Interviewer: The target is a putative hemerythrin-like metal-binding domain-containing protein from Terasakiella, or possibly one domain of it: MIEISWAYKKHSVGNDKLDEQHKMLLNLINQLFVQSSVLVNPEHDKGYGFILDALMKYVDGHLAYEESLLEQIGYADLDNHKIAHQKFLDKVQSLSLESADEGLKKDLVHFLMNWWENHIMTEDMKYKPFVEALSN

The starting design is an 80-residue minibinder: SEDEEILAAIEEARRILEENRDRPTPAVMLRVVKILAAQANRLEAQGMKNPELVRLLEEAQDAFFAYIDSFWEAQARENQ

Predicted starting complex, target first:
């Protein structure tokens, strides 16, 4: 598994604020991947725990911001988008509770990396035409 | 040596934190955490601790959480 790099043509949803938030999420996920690779004692790993806590705090705000924006513009598929977000949060919570050993930490990191890219390239791209108009 | 690397990491982290006290960016704070956590993990594997390193790591963590709080407060104001 390797770090994901931000690629404008691939990942931009055409809105500067959403793009910056997606980049921040990616930075946190990539850092969590790095920390998961150097663990010696999971209970004493301040690096991994810090990044996971920061990620969880940031993701809650990002998802709320995105959903609020989509609601304001009347995005027709908002309910399905919220369902996808809730499924993600539930899965992260489940995997976080199980991450006491090194193998489960890698499962969480793998899930986060795949979700970030797949969610952007599928679900977020559906709203791109509508949020591009706001940036311009 | 390992001792020199730890001291260099501490000095680098302290400088970065001081230079960015008023406007900590995510990239800067994540860089500090990366530098210090790597050394803290190496010491832990040896059964050792460095109190200054731990303190600086906690300072970086607190600054970053404060940044996240401020970031979302600012986003909420812009959307009103």
């Amino acid at each position: 598994m390797i770090e994901i790099s931000w690629a404008y043509k691939k990942h931009s949803v055409g809105n500067d604020k959403l793009d910056e938030q997606h980049k921040m999420l990616l930075n946190l996920i990539n850092q969590l991947f790095v920390q998961s690779s150097v663990l010696v004692n999971p209970e004493h790993d301040k690096g991994y725990g810090f990044i996971l806590d920061a990620l969880m705090k940031y993701v809650d705000g990002h998802l709320a911001y995105e959903e609020s924006l989509l609601e304001q513009i009347g995005y027709a598929d908002l309910d399905n988008h919220k369902i996808a977000h809730q499924k993600f949060l539930d899965k992260v919570q489940s995997l976080s509770l199980e991450s006491a050993d090194e193998g489960l930490k890698k499962d969480l990191v793998h899930f986060l990396m795949n979700w970030w890219e797949n969610h952007i390239m599928t679900e977020d791209m559906k709203y791109k035409p509508f949020v591009e108009a706001l940036s311009n | 040596s390992e001792d020199e690397e730890i001291l260099a990491a501490i000095e680098e982290a302290r400088r970065i934190l001081e230079e960015n006290r008023d406007r900590p960016t995510p990239a800067v704070m994540l860089r500090v955490v990366k530098i210090l956590a790597a050394q803290a993990n190496r010491l832990e594997a040896q059964g050792m601790k460095n109190p200054e390193l731990v303190r600086l790591l906690e300072e970086a963590q607190d600054a970053f959480f404060a940044y996240i709080d401020s970031f979302w407060e600012a986003q909420a104001r812009e959307n009103q």

Where do they meet?

Designer: Binder helices 2 and 3 cover a mostly helical site. The target offers a hydrophobic patch including M24, F50, A54 and Y58, with charged residues such as D45, K46 and K57 around it. All structures and binding effects here are computed predictions, not experimental findings. Each round builds on the best design so far, the template.

Interviewer: The first mutation is D69→T, in helix 3, where the aspartate forms a salt bridge with target K57. Is predicted binding up, down or flat?

Designer: Down. Threonine finds no steady contact, and losing the charge pair is the likely cost.

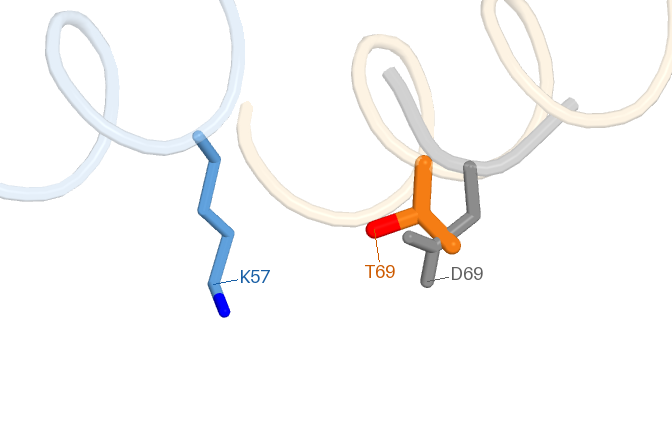
D69→T beside target K57, with the old side chain gray, the new one orange and target residues blue. Dashes in these pictures mark polar contacts in a single prediction; the text goes by what most predictions agree on, which may be fewer bonds.

Interviewer: In helix 2, A37 grazes target Q35 and G47. Is A37→S predicted to bind worse than the template?

Designer: No, about the same, so alanine stays. Serine only brushes target Q31 and Q35, suggesting that either small residue fits.

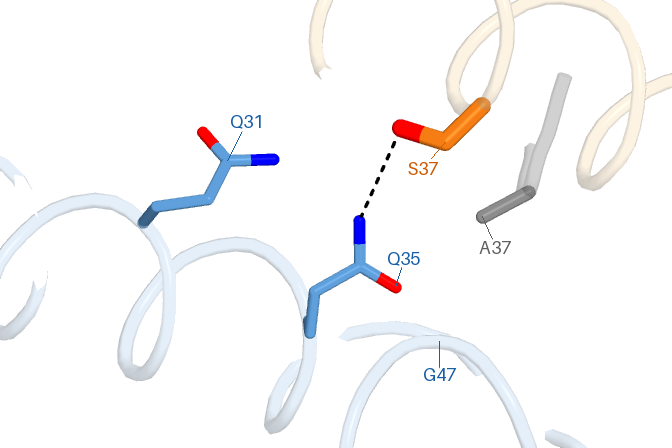
A37→S with target Q31, Q35 and G47.

Interviewer: Next come N41→I, Q61→Y and W72→L together. N41 skims the target around V40, while Q61 hydrogen-bonds to the backbone of target K46 and rests on F50. W72 lies against target Q21, Y58, G61, H62 and Y65. Is predicted binding lost?

Designer: Yes, it falls sharply, and the binder cannot be placed reliably. Leucine probably cannot cover the surface that tryptophan does, but any of the three mutations could contribute.

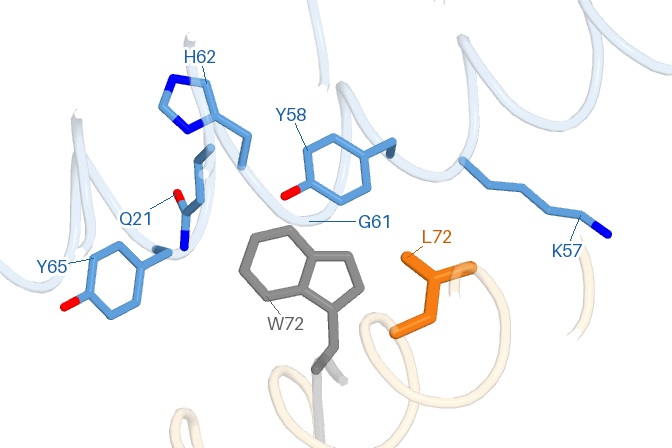
W72→L with target Q21, K57, Y58, G61, H62 and Y65.

Interviewer: D69→W replaces the partner of target K57 again. Which way does modelled binding go?

Designer: Down, with no dependable pose. A small and a large neutral residue both fall short, which points to the value of the salt bridge.

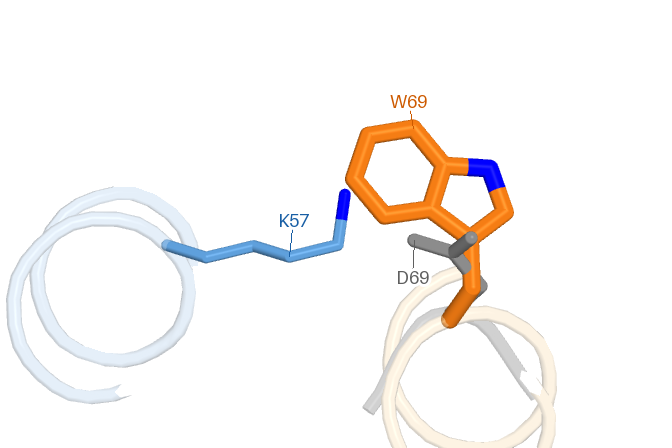
D69→W beside target K57, with the variant laid onto the template's pose.

Interviewer: Now L30→G, I68→T and N79→D. L30 touches target N27 and L28, I68 sits against target A54, K57 and Y58, and N79 just reaches target Y65 and Q72. Is this variant expected to bind worse?

Designer: Yes, far worse, and its placement is uncertain. Shrinking two hydrophobic side chains may strip away packing, and glycine may loosen helix 2, but the effects cannot be separated.

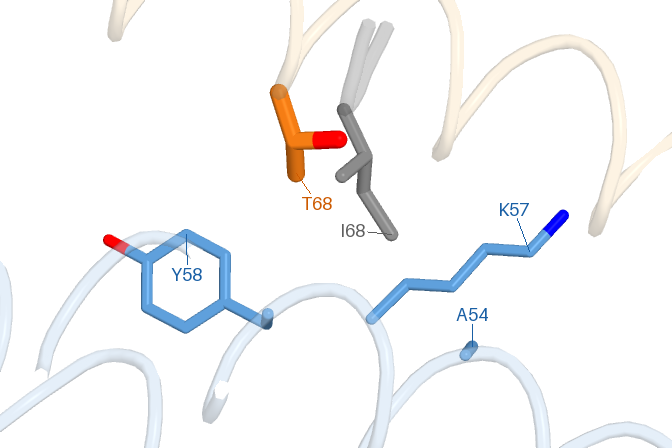
I68→T with target A54, K57 and Y58.

Interviewer: Take E58→D, F64→W and N79→Q. E58 and N79 make little or no contact, while F64 nestles against target L28, F50 and A54. Does computed binding suffer?

Designer: Yes, it declines, and no clear pose emerges. Tryptophan may be too bulky there, though this round does not isolate it.

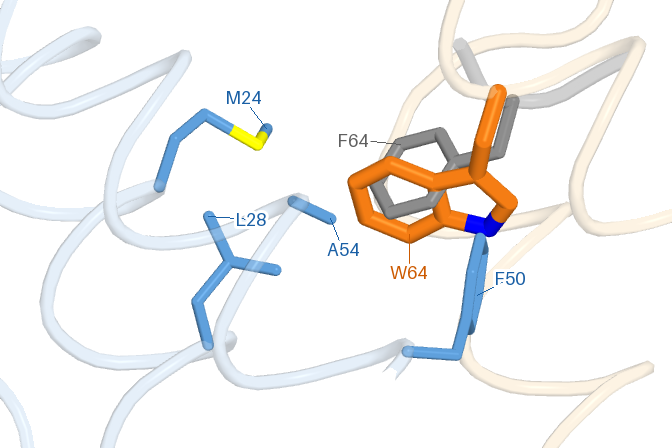
F64→W with target M24, L28, F50 and A54.

Interviewer: Near the end of helix 3, E78 forms a salt bridge with target K17. Predicted binding after E78→L: up, down or flat?

Designer: Up, and this becomes the template. Leucine has no steady target contact. Far away, binder N41 gains hydrogen bonds to target D45 and the K46 backbone, and binder E44 pairs with target K46. The binder may settle differently, but the local contacts don't explain the gain.

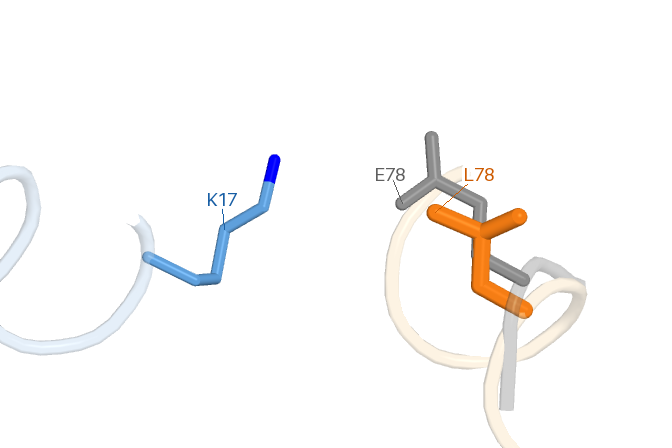
E78→L beside target K17.

Interviewer: This round combines F65→Y, F71→Y and N79→D. F65 contacts target F50, D53, A54 and K57, F71 meets target Q21 and Y58, and N79 now leans on target Y65. Is predicted binding worse?

Designer: No, it is better, and all three carry forward. Binder Y65 keeps most of the old packing, Y71 adds hydrogen bonds to target E20 and Q21, and D79 grazes target S68 and Q72. The hydroxyl of Y71 is a plausible contributor, but credit belongs to the set.

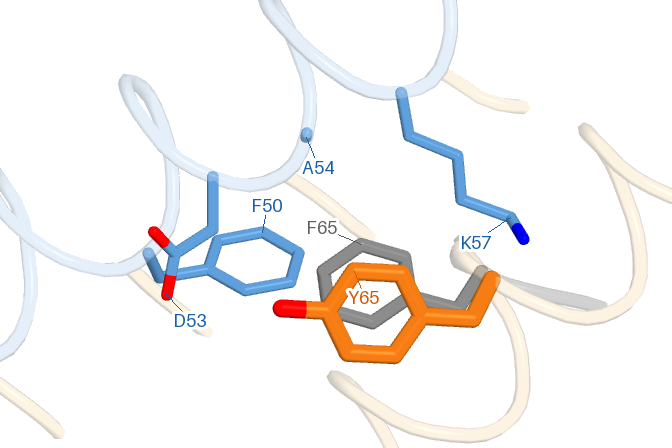
F65→Y with target F50, D53, A54 and K57.

Interviewer: I68 now rests on target A54 and Y58. Is modelled binding lost with I68→S?

Designer: Yes, it drops steeply, leaving no reliable pose. Small, polar serine probably leaves a gap in the hydrophobic packing, consistent with the earlier variant carrying threonine here.

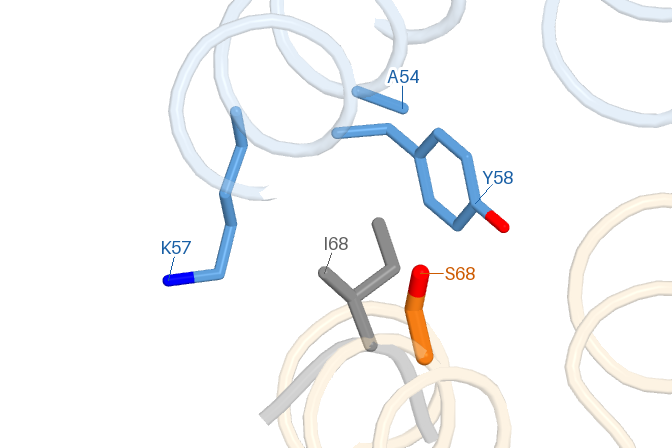
I68→S with target A54, K57 and Y58, the variant laid onto the template's pose.

Interviewer: N41 hydrogen-bonds to target D45 and the K46 backbone. Where does N41→Y take predicted binding?

Designer: Down. Tyrosine instead hydrogen-bonds to target Q35 and lies against target H44. The compact amide seems to fit this polar spot better than a large ring.

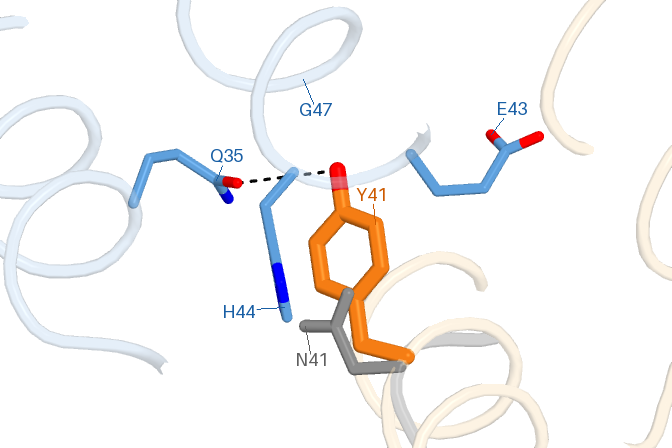
N41→Y with target Q35, E43, H44 and G47, the old binder laid onto the new pose.

Interviewer: In helix 2, E44 has its salt bridge with target K46. Is E44→Q expected to bind worse than the template?

Designer: No, far better, making it the new template. Glutamine hydrogen-bonds to the target backbone at P42, D45 and K46 and touches E43, while binder M29 gains contact with target M24 and Y58. Removing a negative charge near the target's acidic E43 and D45 likely outweighs the lost bridge.

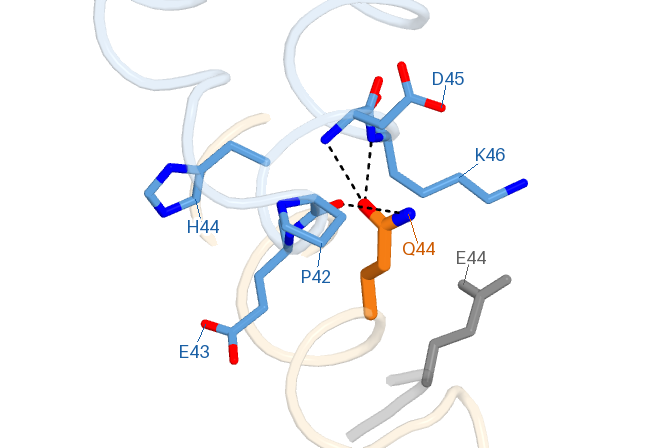
E44→Q with target P42, E43, H44, D45 and K46.

Interviewer: L30 now touches target M24 and N27. Does L30→I cost any predicted binding?

Designer: No, it's preserved, and the template stays. Isoleucine keeps both contacts and adds target L28, so the two similar hydrophobic residues appear interchangeable.

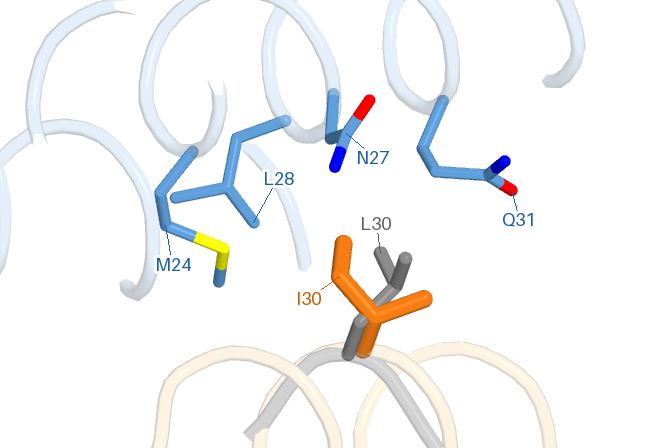
L30→I with target M24, N27, L28 and Q31.

Interviewer: Q44→H replaces the glutamine that bonds to the target backbone. Is computed binding up, down or flat?

Designer: Flat, so glutamine remains. Histidine rests against target E43 and K46 without those hydrogen bonds, suggesting they are dispensable.

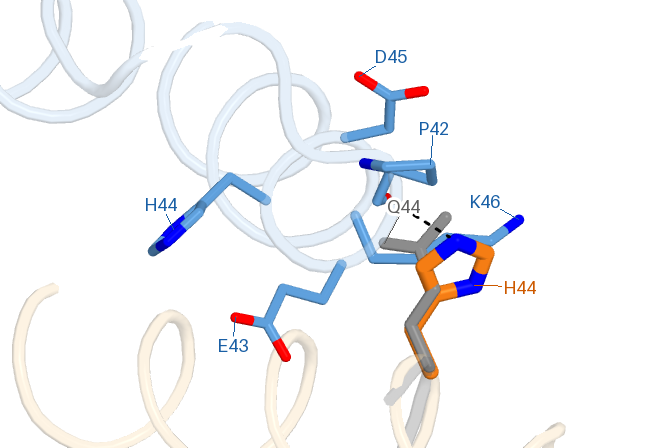
Binder Q44→H with target P42, E43, H44, D45 and K46.

Interviewer: Q44→Y puts a larger ring by that same stretch of backbone. Is it predicted to bind worse?

Designer: No, it is about equivalent, and the template is unchanged. Tyrosine also meets target E43 and K46, so there seems to be room to spare.

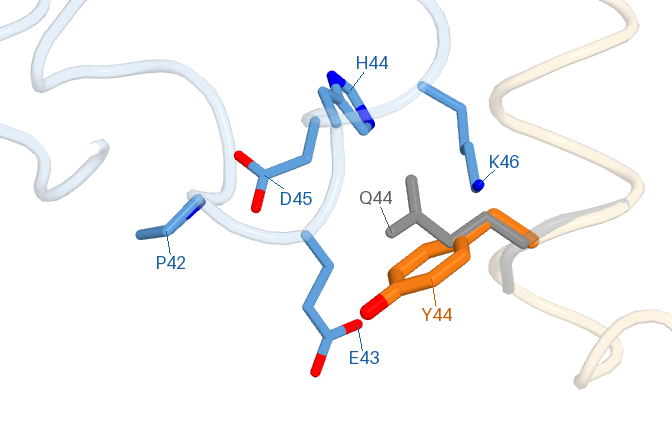
Q44→Y with target P42, E43, H44, D45 and K46.

Interviewer: Binder Y65, in helix 3, lies across target F50, D53 and K57. Is modelled binding lost with Y65→R?

Designer: Yes, by a wide margin, and no pose is trustworthy. Arginine could in principle pair with target D53, but it probably sacrifices ring packing against F50 and may repel K57.

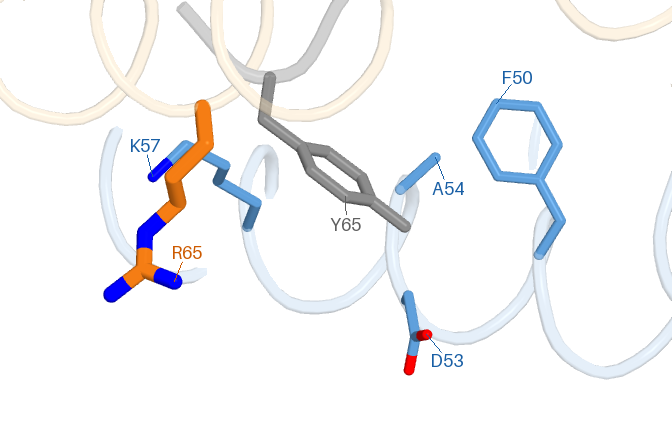
Binder Y65→R with target F50, D53, A54 and K57, the variant laid onto the template's pose.

Interviewer: In helix 2, M29 contacts target M24 and Y58. What happens to predicted binding after M29→K?

Designer: It goes down. Lysine reaches the same residues, but its charge likely suits these hydrophobic neighbors poorly. Nearby packing shifts too, with binder F64 leaving target A54.

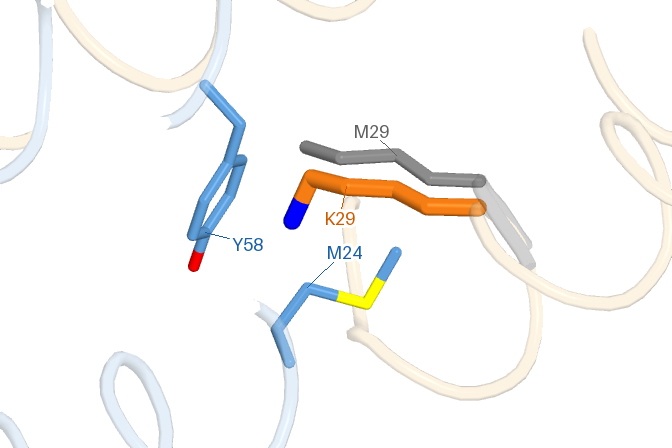
M29→K with target M24 and Y58.

Interviewer: Q44→K swaps out the amide bonded to the target backbone at P42, D45 and K46. Is expected binding worse?

Designer: No, about the same, so glutamine is kept. Lysine touches target E43 and K46 and forms a salt bridge with D45. Four different residues perform alike here, which suggests that shedding glutamate's charge is what matters.

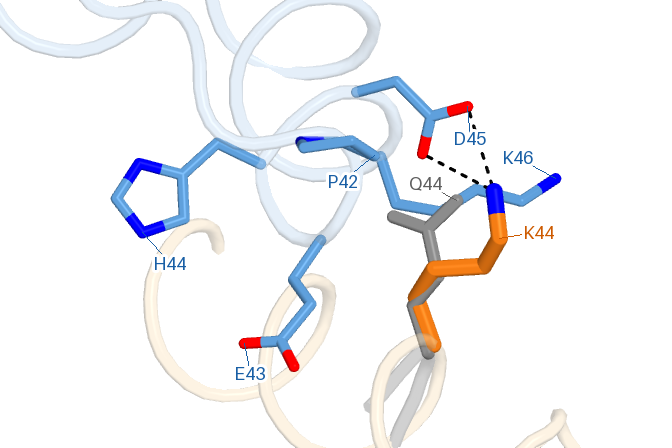
Q44→K with target P42, E43, H44, D45 and K46.

Interviewer: Which design comes out best overall?

Designer: The one carrying E44→Q, F65→Y, F71→Y, E78→L and N79→D. It is predicted to bind far better than the start, with a confidently modelled interface in which D79 now pairs with target K17 and hydrogen-bonds to target Y65.

Its sequence is: SEDEEILAAIEEARRILEENRDRPTPAVMLRVVKILAAQANRLQAQGMKNPELVRLLEEAQDAFYAYIDSYWEAQARLDQ

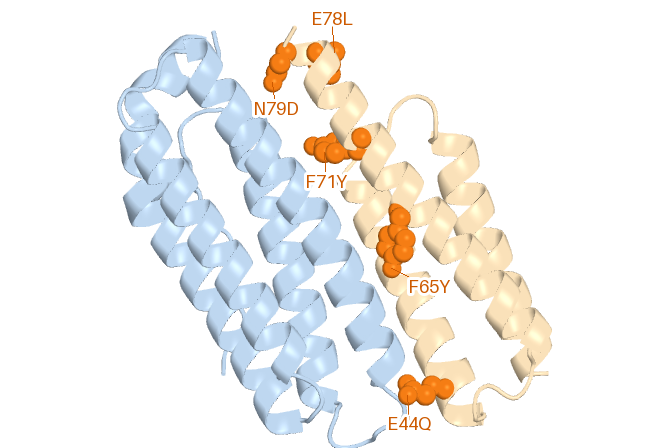
The whole final complex, with the target pale blue, the binder pale orange and side chains that differ from the start as orange spheres.

Interviewer: So what does this target want from a binder?

Designer: The predictions favor a hydrophobic center: binder M29 against target M24 and Y58, isoleucine at binder position 68, and an aromatic ring at binder position 65 over target F50. Binder F64 and W72 also look worth keeping, and Y71 and D79 add polar contacts, though the evidence for these four comes from combined mutations.

Around that center, they favor binder D69 opposite target K57, a compact amide at binder position 41, and a neutral or positive residue at 44. Leucine is preferred to glutamate at 78, for unclear reasons. On the binder, they argue against glutamate at 44, a bulky ring at 41, positive charge at 29 or 65, a small polar residue at 68, and giving up the acid at 69.